# Edits to a minibinder against a large polyvalent protein associated domain-containing protein

## The starting design

The starting design was a helical minibinder of 77 residues, set against the strands and neighbouring loops of a large polyvalent protein associated domain-containing protein.

Target sequence, possibly a single domain: MGRITYNTNEEKKMAYISTDEVKEIRKELKETFPNLKFSVKKDHHSSVNVSIVKGDVDFADIFREENNSVDYAQINPYHTEFYGDKKELFEKIVSIIKTAPAKAVNGQAWYNNSDAQIDYFDTAYYISLSVGRWNKPYERSN

Starting binder sequence: MSKSVLYYEYWVEYQSFLSKEYREYGEKLILRLDKEGRSDDFIFRATKAFIQNAMRGIYKSAQEVYNAVLETVKKYN

Folding the sequences together gives this model.
């Protein structure tokens, strides 16, 4: 099979995340939170979708009435302070998503050099974080 | 057509983060780029940039983010 890959640092100037980088995120989340089950998936090579799918944490305060969700919510990874007593949990999850990829072969930590004031968007990869998924809601274990 | 499916799935998942003003400008952006005949990948990149910068919450208005996205994507297509 070909020995040349397109996962070099030069190709990572555009939003991109590799399968190996996603594996490192999945591994560290599992190690850090054995009480939670995550779905961690690459999406079109440009983003990682991380969902908390099962666990012993009560997320009822996250499933706000305005969302009409009882067991699913998207999480803003830029503003974990919105989430009350879950702030530290989401901070740690986001930190793992941003740093674990550096442990992969040819991997790198997340960066975002985007600045709309100078019309410049440059990020390593996009992050989607949720509790549950819209078609597979969060399951509370006992 | 398949062009709207990629950005539409992303839009639907993330529009709940956005105020009505931001949702209106995001839809305006998507419709404009689609009418201009931009590729599915181009619209997807623009939609991600719009939503991500809206979610950061550091800009004064949805119009500011809308304008910045338009200027940025012109440079790269």
């Amino acid at each position: 099979m070909g020995r040349i890959t397109y996962n070099t640092n030069e190709e990572k100037k555009m939003a991109y995340i590799s399968t190996d980088e996603v594996k490192e995120i999945r591994k560290e989340l599992k190690e850090t939170f054995p009480n939670l089950k995550f779905s961690v998936k690459k999406d079109h090579h440009s983003s990682v979708n991380v969902s908390i799918v099962k666990g012993d944490v009560d997320f009822a305060d996250i499933f706000r009435e305005e969302n009409n969700s009882v067991d699913y919510a998207q999480i803003n990874p830029y503003h974990t302070e919105f989430y009350g007593d879950k702030k530290e949990l989401f901070e740690k999850i986001v930190s793992i998503i941003k740093t674990a990829p550096a442990k992969a072969v040819n991997g790198q930590a997340w960066y975002n050099n985007s600045d709309a004031q100078i019309d410049y968007f440059d990020t390593a990869y996009y992050i989607s974080l949720s509790v549950g998924r819209w078609n597979k809601p969060y399951e509370r274990s006992n | 057509m398949s062009k709207s499916v990629l950005y539409y799935e992303y839009w639907v998942e993330y529009q709940s983060f956005l105020s009505k003003e931001y949702r209106e400008y995001g839809e305006k952006l998507i419709l404009r780029l689609d009418k201009e005949g931009r590729s599915d990948d181009f619209i997807f990149r623009a939609t991600k940039a719009f939503i991500q910068n809206a979610m950061r919450g550091i800009y004064k208005s949805a119009q500011e983010v809308y304008n910045a996205v338009l200027e940025t994507v012109k440079k790269y297509n």

Binder helix 1 placed E13, Y14 and F17 against target residues Q74 to N76 and S128. Helix 3 ran from F44 and K48, near target H44, S47 and Y126, to Q52, M55 and R56 at the target's N76–H79 loop. Helix 4 and the loop before it met target A116, D119 and F121.

All structures and binding effects here are model predictions, and experiments might show something different.

## Q52P

Q52P, in helix 3, came out behind the starting design in the prediction. The glutamine had hydrogen-bonded to target Y78 and rested against target Y126, whereas the proline candidate could not be placed reliably. Proline lacks the amide side chain and tends to disrupt helices, and either could have contributed. The edit was dropped.

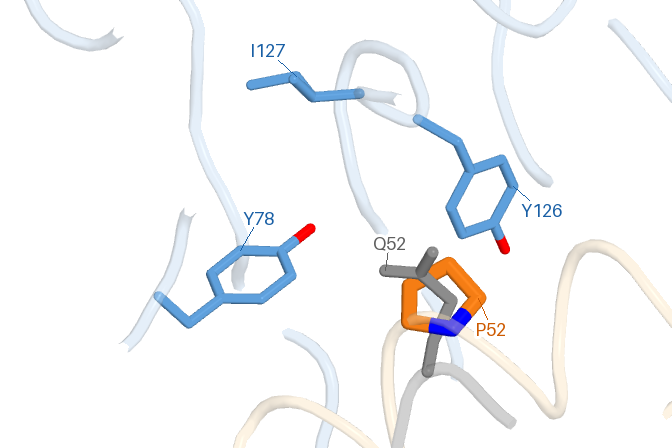
Q52P is shown with the old side chain in gray, the new one in orange, and target Y78, Y126 and I127 in blue. The close-ups each come from a single predicted structure, whose polar contacts are dashed; a bond that most other predictions lack is treated as absent in the text.

## S16M

S16M, in helix 1, gave a better predicted binder and became the running best. Serine had only grazed target N67 and Q74, while methionine lay against target Y72. Binder E13 also gained a salt bridge with target R133, and binder F17 exchanged target I75 for N67 and A73. The longer, nonpolar side chain plausibly suited the tyrosine ring, although the neighbouring adjustments may have mattered as much.

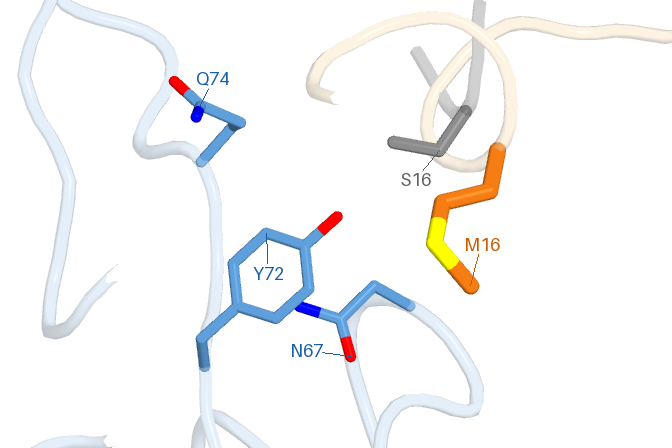
S16M is shown with target N67, Y72 and Q74.

## M55E

With M55E, in helix 3, predicted binding was far weaker, and the edit was discarded. Methionine had pressed against target N76 and formed a backbone hydrogen bond to it. The model found no dependable arrangement with glutamate. Since glutamate has the same backbone groups, the likelier cause was a charge placed where a nonpolar side chain had fitted.

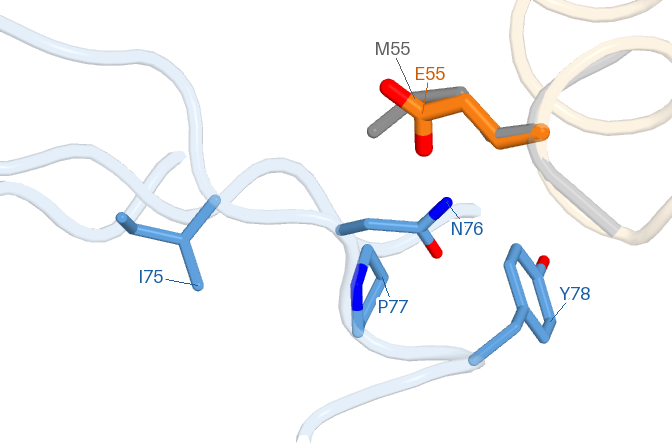
M55E is laid onto the earlier design's pose, beside target I75, N76, P77 and Y78.

## Y14L and Y76E

The candidate combining Y14L in helix 1 with Y76E in the terminal loop scored far below the running best. Binder Y14 had hydrogen-bonded to target Q74 and S128, and binder Y76 had leaned on target K12 and M14. The edited binder's position was uncertain. Losing the first tyrosine's hydroxyl or the second's broad ring could have been responsible, but the effects were not separated. Neither edit was kept.

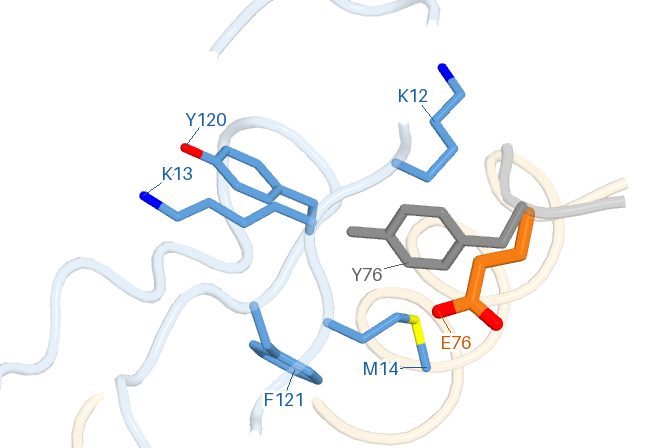
Y76E is laid onto the earlier design's pose, near target K12, M14, Y120 and F121.

## R56A

R56A, in helix 3, made the design far less likely to bind, by the model, and was rejected. Arginine had lain along target Y78 while its backbone hydrogen-bonded to target H79. No trustworthy complex emerged with alanine, whose methyl group was probably too short to cover the tyrosine ring as arginine had.

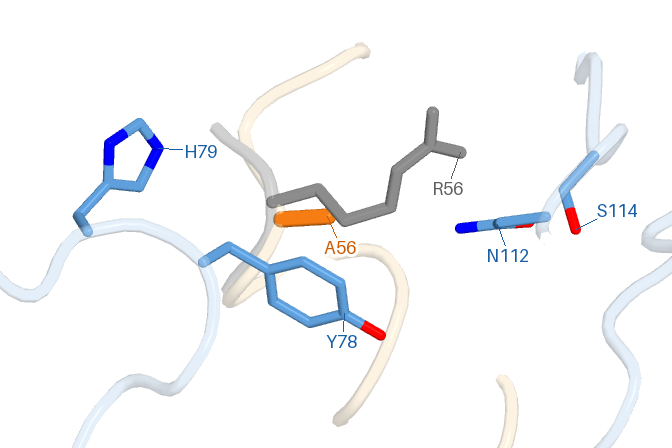
R56A is overlaid on the earlier design's pose, with target Y78, H79, N112 and S114.

## K48M

K48M, in helix 3, came out far ahead in the prediction and joined S16M in the running best. Lysine had formed a salt bridge with target D43 and a hydrogen bond with target S47. Methionine gave these up and settled against target Y126. Binder F44, M55 and Y59 gained contacts with target S47, P77 and Q117, respectively, while binder E64 lost its contact with target A116 and binder T72 its hydrogen bond to the backbone of target F121.

The site appeared to prefer a nonpolar side chain. A charged group sheds water on entering an interface, and even a salt bridge may not repay that cost.

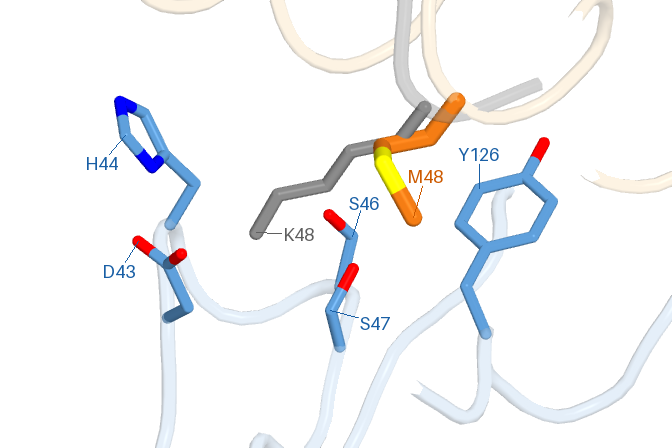
K48M is shown among target D43, H44, S46, S47 and Y126.

## Y10L

Y10L, in helix 1, produced a poorer predicted binder and was not retained. Neither residue touched the target consistently, so direct contacts did not explain the result. The effect may have been indirect: binder E9 and F44 lost contact with target W134 and S47, respectively, and binder E13 lost its backbone hydrogen bond to target Y72.

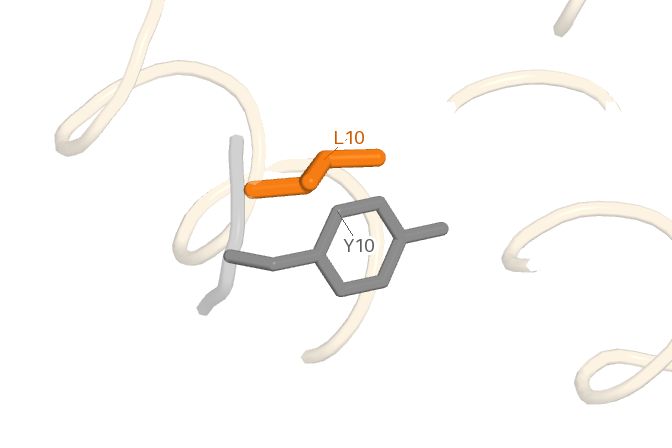
Y10L is shown with no target residue close enough to be drawn.

## V12F

The V12F candidate, also edited in helix 1, scored below the running best, so valine stayed. Neither valine nor the larger aromatic ring made a lasting target contact, and binder E9 no longer reached target W134. Added nonpolar bulk thus gained no interface, though the contacts left the cause of the decline unclear.

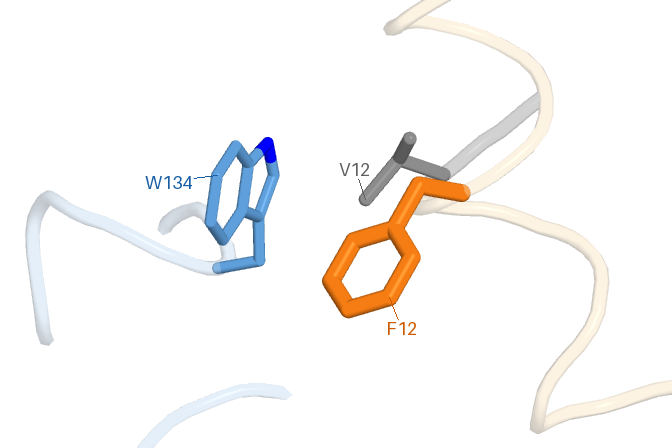
V12F is shown with target W134.

## M55E again

M55E, now applied to the design carrying K48M, again came out far behind in the prediction and was dropped. Here methionine had covered target N76, P77 and Y78, with its backbone bonded to target N76. Glutamate once more left the binder without a reliable placement. The repeat suggested that this proline and tyrosine surface accommodated a carboxylate poorly.

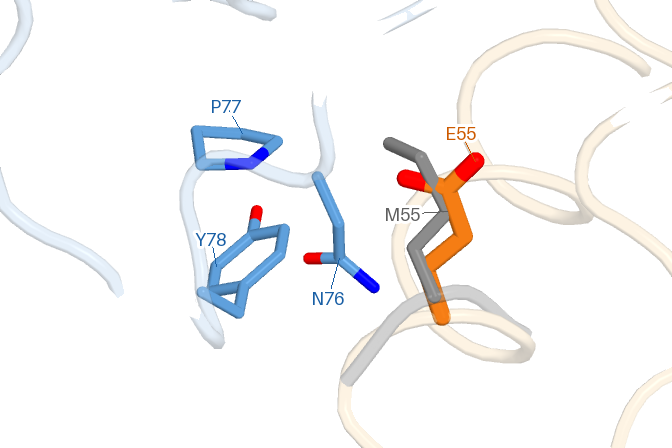
M55E is laid onto the earlier design's pose, against target N76, P77 and Y78.

## E13W

After E13W, in helix 1, predicted binding was much weaker, and the running best stood. Glutamate had combined a salt bridge to target R133, a backbone hydrogen bond to target Y72 and contact with target W134. Tryptophan kept only the last. Binder F17, R56 and Y59 also lost interactions, so the bulky ring may have disturbed the wider fit as well as removing the charge pair.

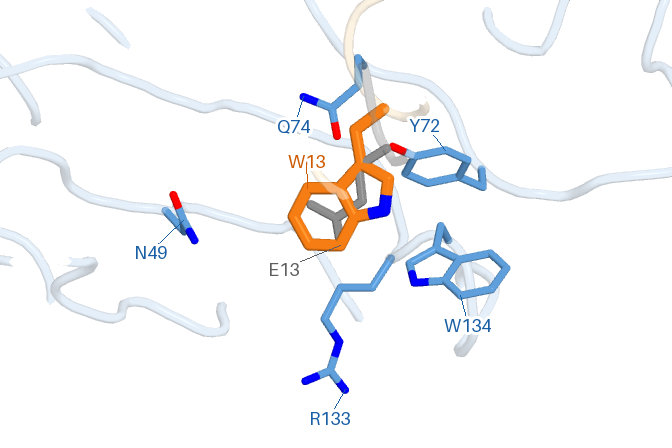
E13W is shown among target N49, Y72, Q74, R133 and W134.

## Y14G

Y14G, in helix 1, left the design less likely to bind, by the model, and was set aside. Tyrosine had touched target Q74 and hydrogen-bonded to target S128, while glycine held no consistent contact. Target Y72 changed partners from binder F17 to M16, and binder Y76 reached target K12. These changes apparently did not offset the missing side chain, and glycine may also have loosened the helix.

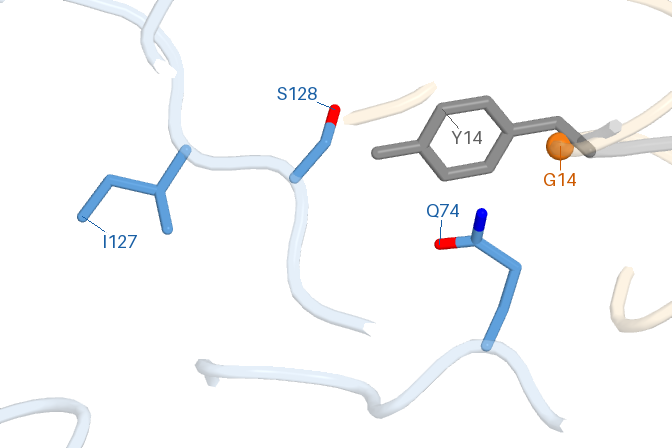
Y14G is shown beside target Q74, I127 and S128.

## M16S

The reversion M16S came out about level in the prediction, and methionine was retained. By this stage methionine rested on target N67, while serine only brushed target E66, N67 and Y72. Binder E13 exchanged its backbone hydrogen bond to target Y72 for a hydrogen bond to target Q74. Methionine's earlier advantage therefore seemed to depend on the rest of the interface.

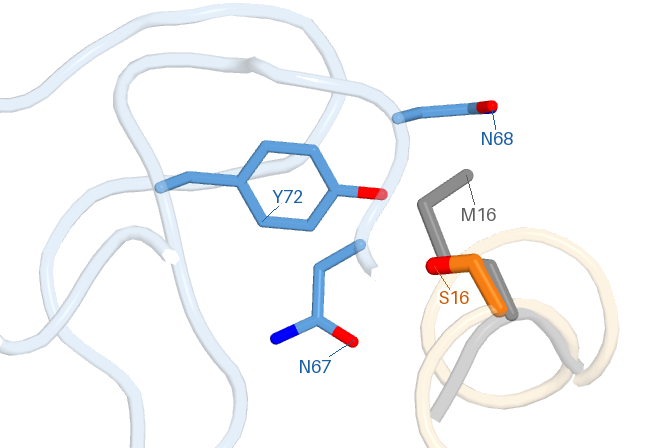
M16S is shown with target N67, N68 and Y72.

## M48W

M48W, in helix 3, gave a far poorer predicted binder and was discarded. Methionine had contacted target Y126. Tryptophan kept that contact, reached target S128 and hydrogen-bonded to target S47. However, binder F44 lost target S47, binder E9 lost target W134, and binder E13 lost its backbone bond to target Y72. The rigid ring was probably too large, making local contacts at the expense of the surrounding fit.

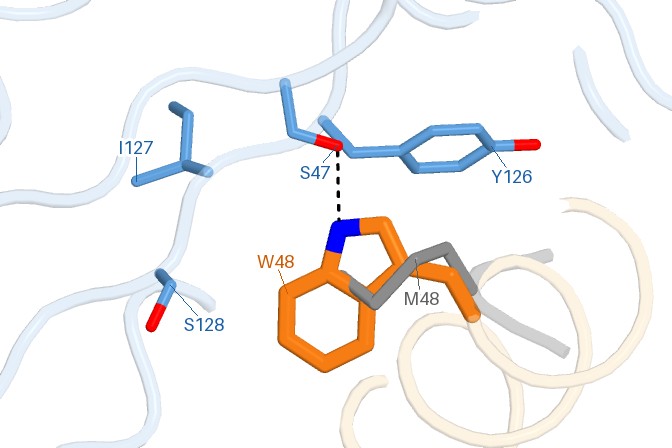
M48W is shown against target S47, Y126, I127 and S128.

## N53L

N53L, in helix 3, scored above the running best and was carried forward. Asparagine had touched target F121, whereas leucine lay against target Y120, and the binder shifted on the target. Binder Y10 now reached target H44, and binder F42 met target M14 and F121, while binder E9, E13 and D41 gave up contacts. Leucine likely suited this aromatic loop better than a polar amide, although the shift may have supplied part of the gain.

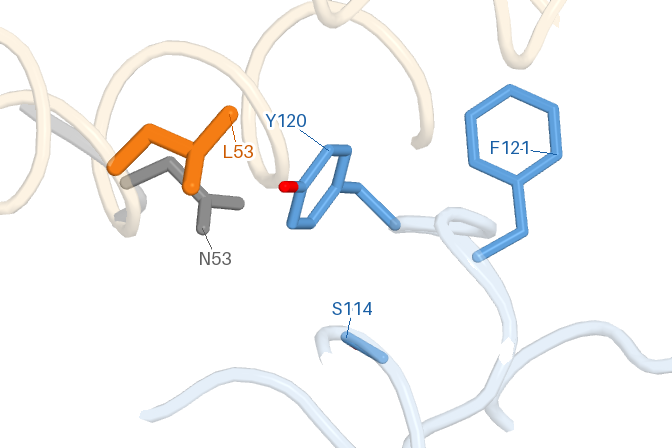
N53L is shown beside target S114, Y120 and F121.

## R56F

R56F, in helix 3, fell far behind in the prediction, and arginine stayed. In the shifted arrangement, arginine had a salt bridge to target D115 alongside its contact with target Y78 and backbone bond to target H79. The phenylalanine candidate could not be positioned with confidence. Together with R56A, this suggested that bulk alone was insufficient, and that arginine's reach, flexibility or charge mattered.

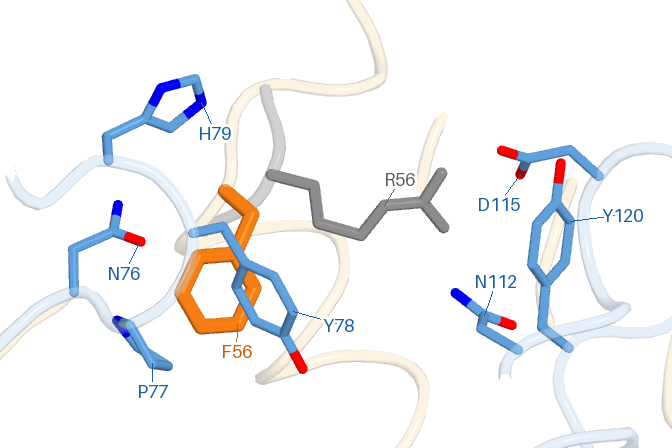
R56F is overlaid on the earlier design's pose, near target Y78, H79, N112, D115 and Y120.

## F17A and I58M

With F17A in helix 1 and I58M in the loop after helix 3, predicted binding was essentially unchanged, and neither edit was adopted. Phenylalanine had spanned target Y72, A73 and Q74, while alanine kept only the last. Binder position 58 skimmed target Y120 before and after. Binder R45 gained target Y126, and binder Q52 moved its hydrogen bond from target Y78 to N112. Both edits may have been harmless, or their effects may have cancelled.

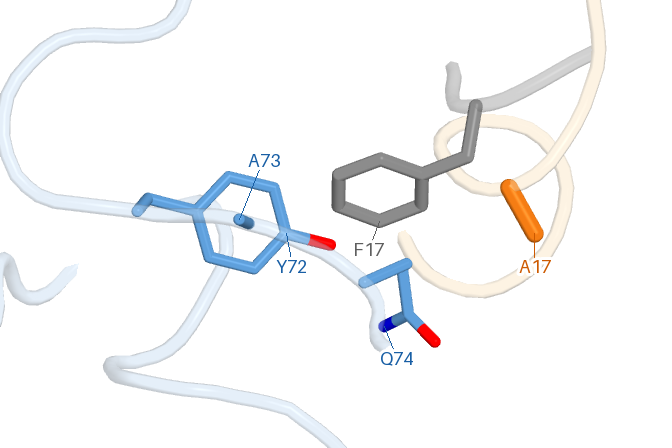
F17A is shown with target Y72, A73 and Q74.

## Y10W and T72S

Y10W in helix 1 and T72S in helix 4 together made the design more likely to bind, by the model, and both entered the running best. Tryptophan lay against target H44, as tyrosine had. Serine preserved threonine's hydrogen bond to the backbone of target Y120 and its contacts with target D119 and F121, but no longer packed against target Y120.

Binder F17 moved from target Y72 to S128 and L129, and binder R45 gained contact with target F121 as binder A49 lost it. A broader ring or a smaller hydroxyl side chain may have eased the fit, but neither edit was tested alone.

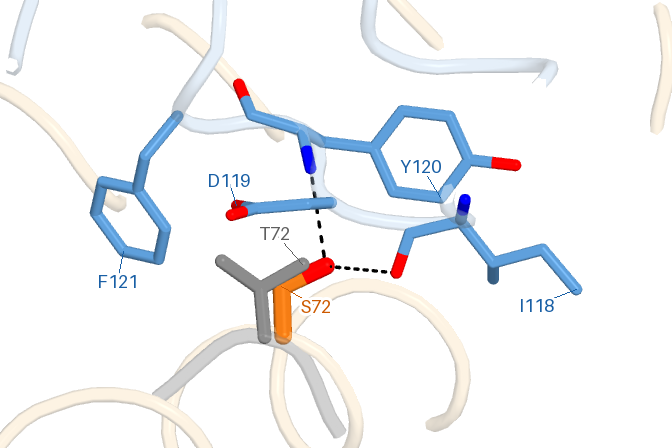
T72S is shown beside target I118, D119, Y120 and F121.

## F17N

F17N, in helix 1, scored about the same as the running best and was not taken up. Phenylalanine had contacted target Q74, S128 and L129, whereas asparagine reached only target Q74. As the candidate containing F17A had hinted, the ring seemed to contribute little despite lying in the interface.

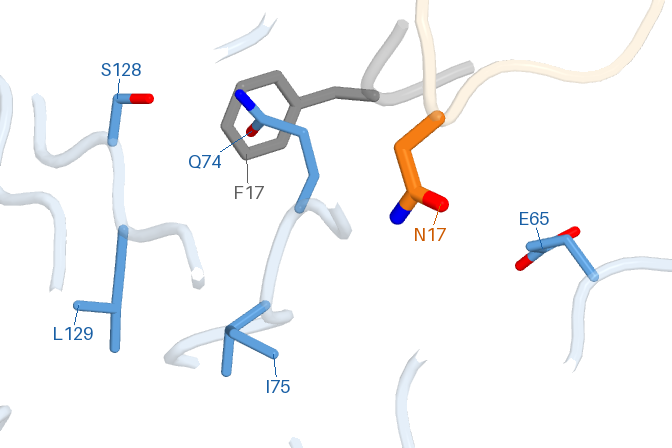
F17N is shown among target E65, Q74, I75, S128 and L129.

## E13Q

E13Q, in helix 1, gave a comparable predicted binder, and glutamate was kept. Glutamine lost the salt bridge to target R133 but stayed against target W134 and hydrogen-bonded to it. Binder F17 lost target L129, and binder K75 lost its bond to the backbone of target I118. The charge appeared replaceable here, pointing to size or shape as the trouble with E13W, although that edit was made before the binder shifted.

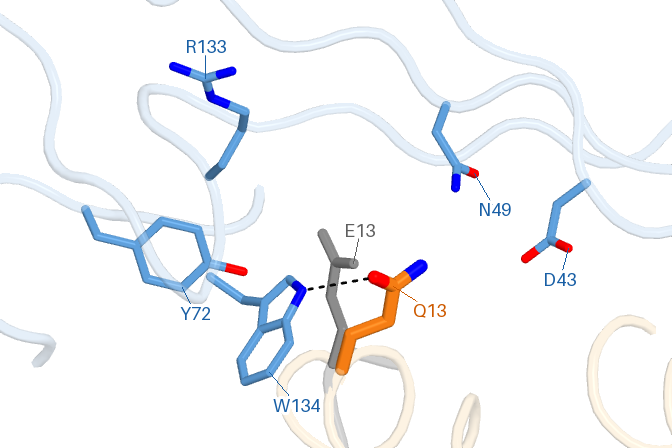
E13Q is shown with target D43, N49, Y72, R133 and W134.

## The final design

The best design overall carried Y10W, S16M, K48M, N53L and T72S. It came out far ahead of the starting design in the prediction, and its interface was modelled with confidence.

Final binder sequence: MSKSVLYYEWWVEYQMFLSKEYREYGEKLILRLDKEGRSDDFIFRATMAFIQLAMRGIYKSAQEVYNAVLESVKKYN

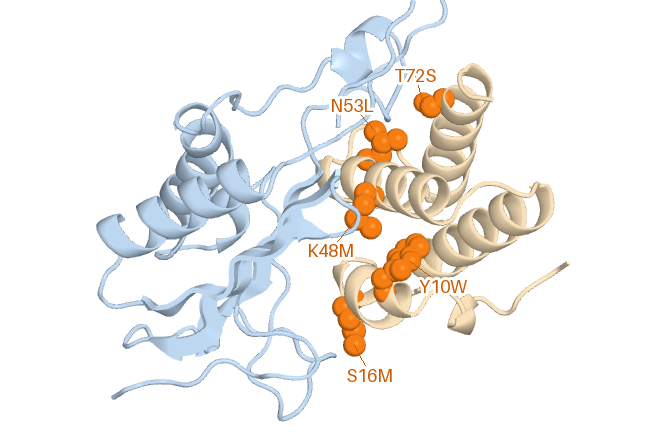
The whole final complex is shown with the target in pale blue, the binder in pale orange and the side chains that differ from the start as orange spheres.

## What the predictions favored for this target

Binder helix 3 appeared to carry the interface. The predictions favored a flexible, nonpolar methionine at position 48 against target Y126, far above lysine or tryptophan, and leucine at 53 against target Y120. Along the target's N76–H79 loop, they favored a hydrogen-bonding glutamine at binder position 52, an uncharged methionine at 55, and an arginine at 56 able to reach target Y78 and D115.

On helix 1, they favored a medium-sized polar residue at 13, either glutamate or glutamine, beside target W134. They also favored tyrosine at 14, which in the final design hydrogen-bonded to target D43 and N49. Methionine at 16 helped only in the earlier of two comparisons, and position 17 tolerated a smaller side chain.

Binder W10, against target H44, and binder S72, bonded to the backbone of target Y120, were favored as a pair. Binder F42, R45 and Y76 also lay against target M14 and F121, though their individual contributions were not isolated.

The predictions argued against proline at binder position 52, glutamate at 55, alanine or phenylalanine at 56, tryptophan at 13 or 48, glycine at 14, and Y14L combined with Y76E. They also disfavored Y10L and V12F, at positions that then had no consistent target contact. Overall, they favored moderately sized nonpolar side chains against target Y120 and Y126, with the polar contacts around them preserved.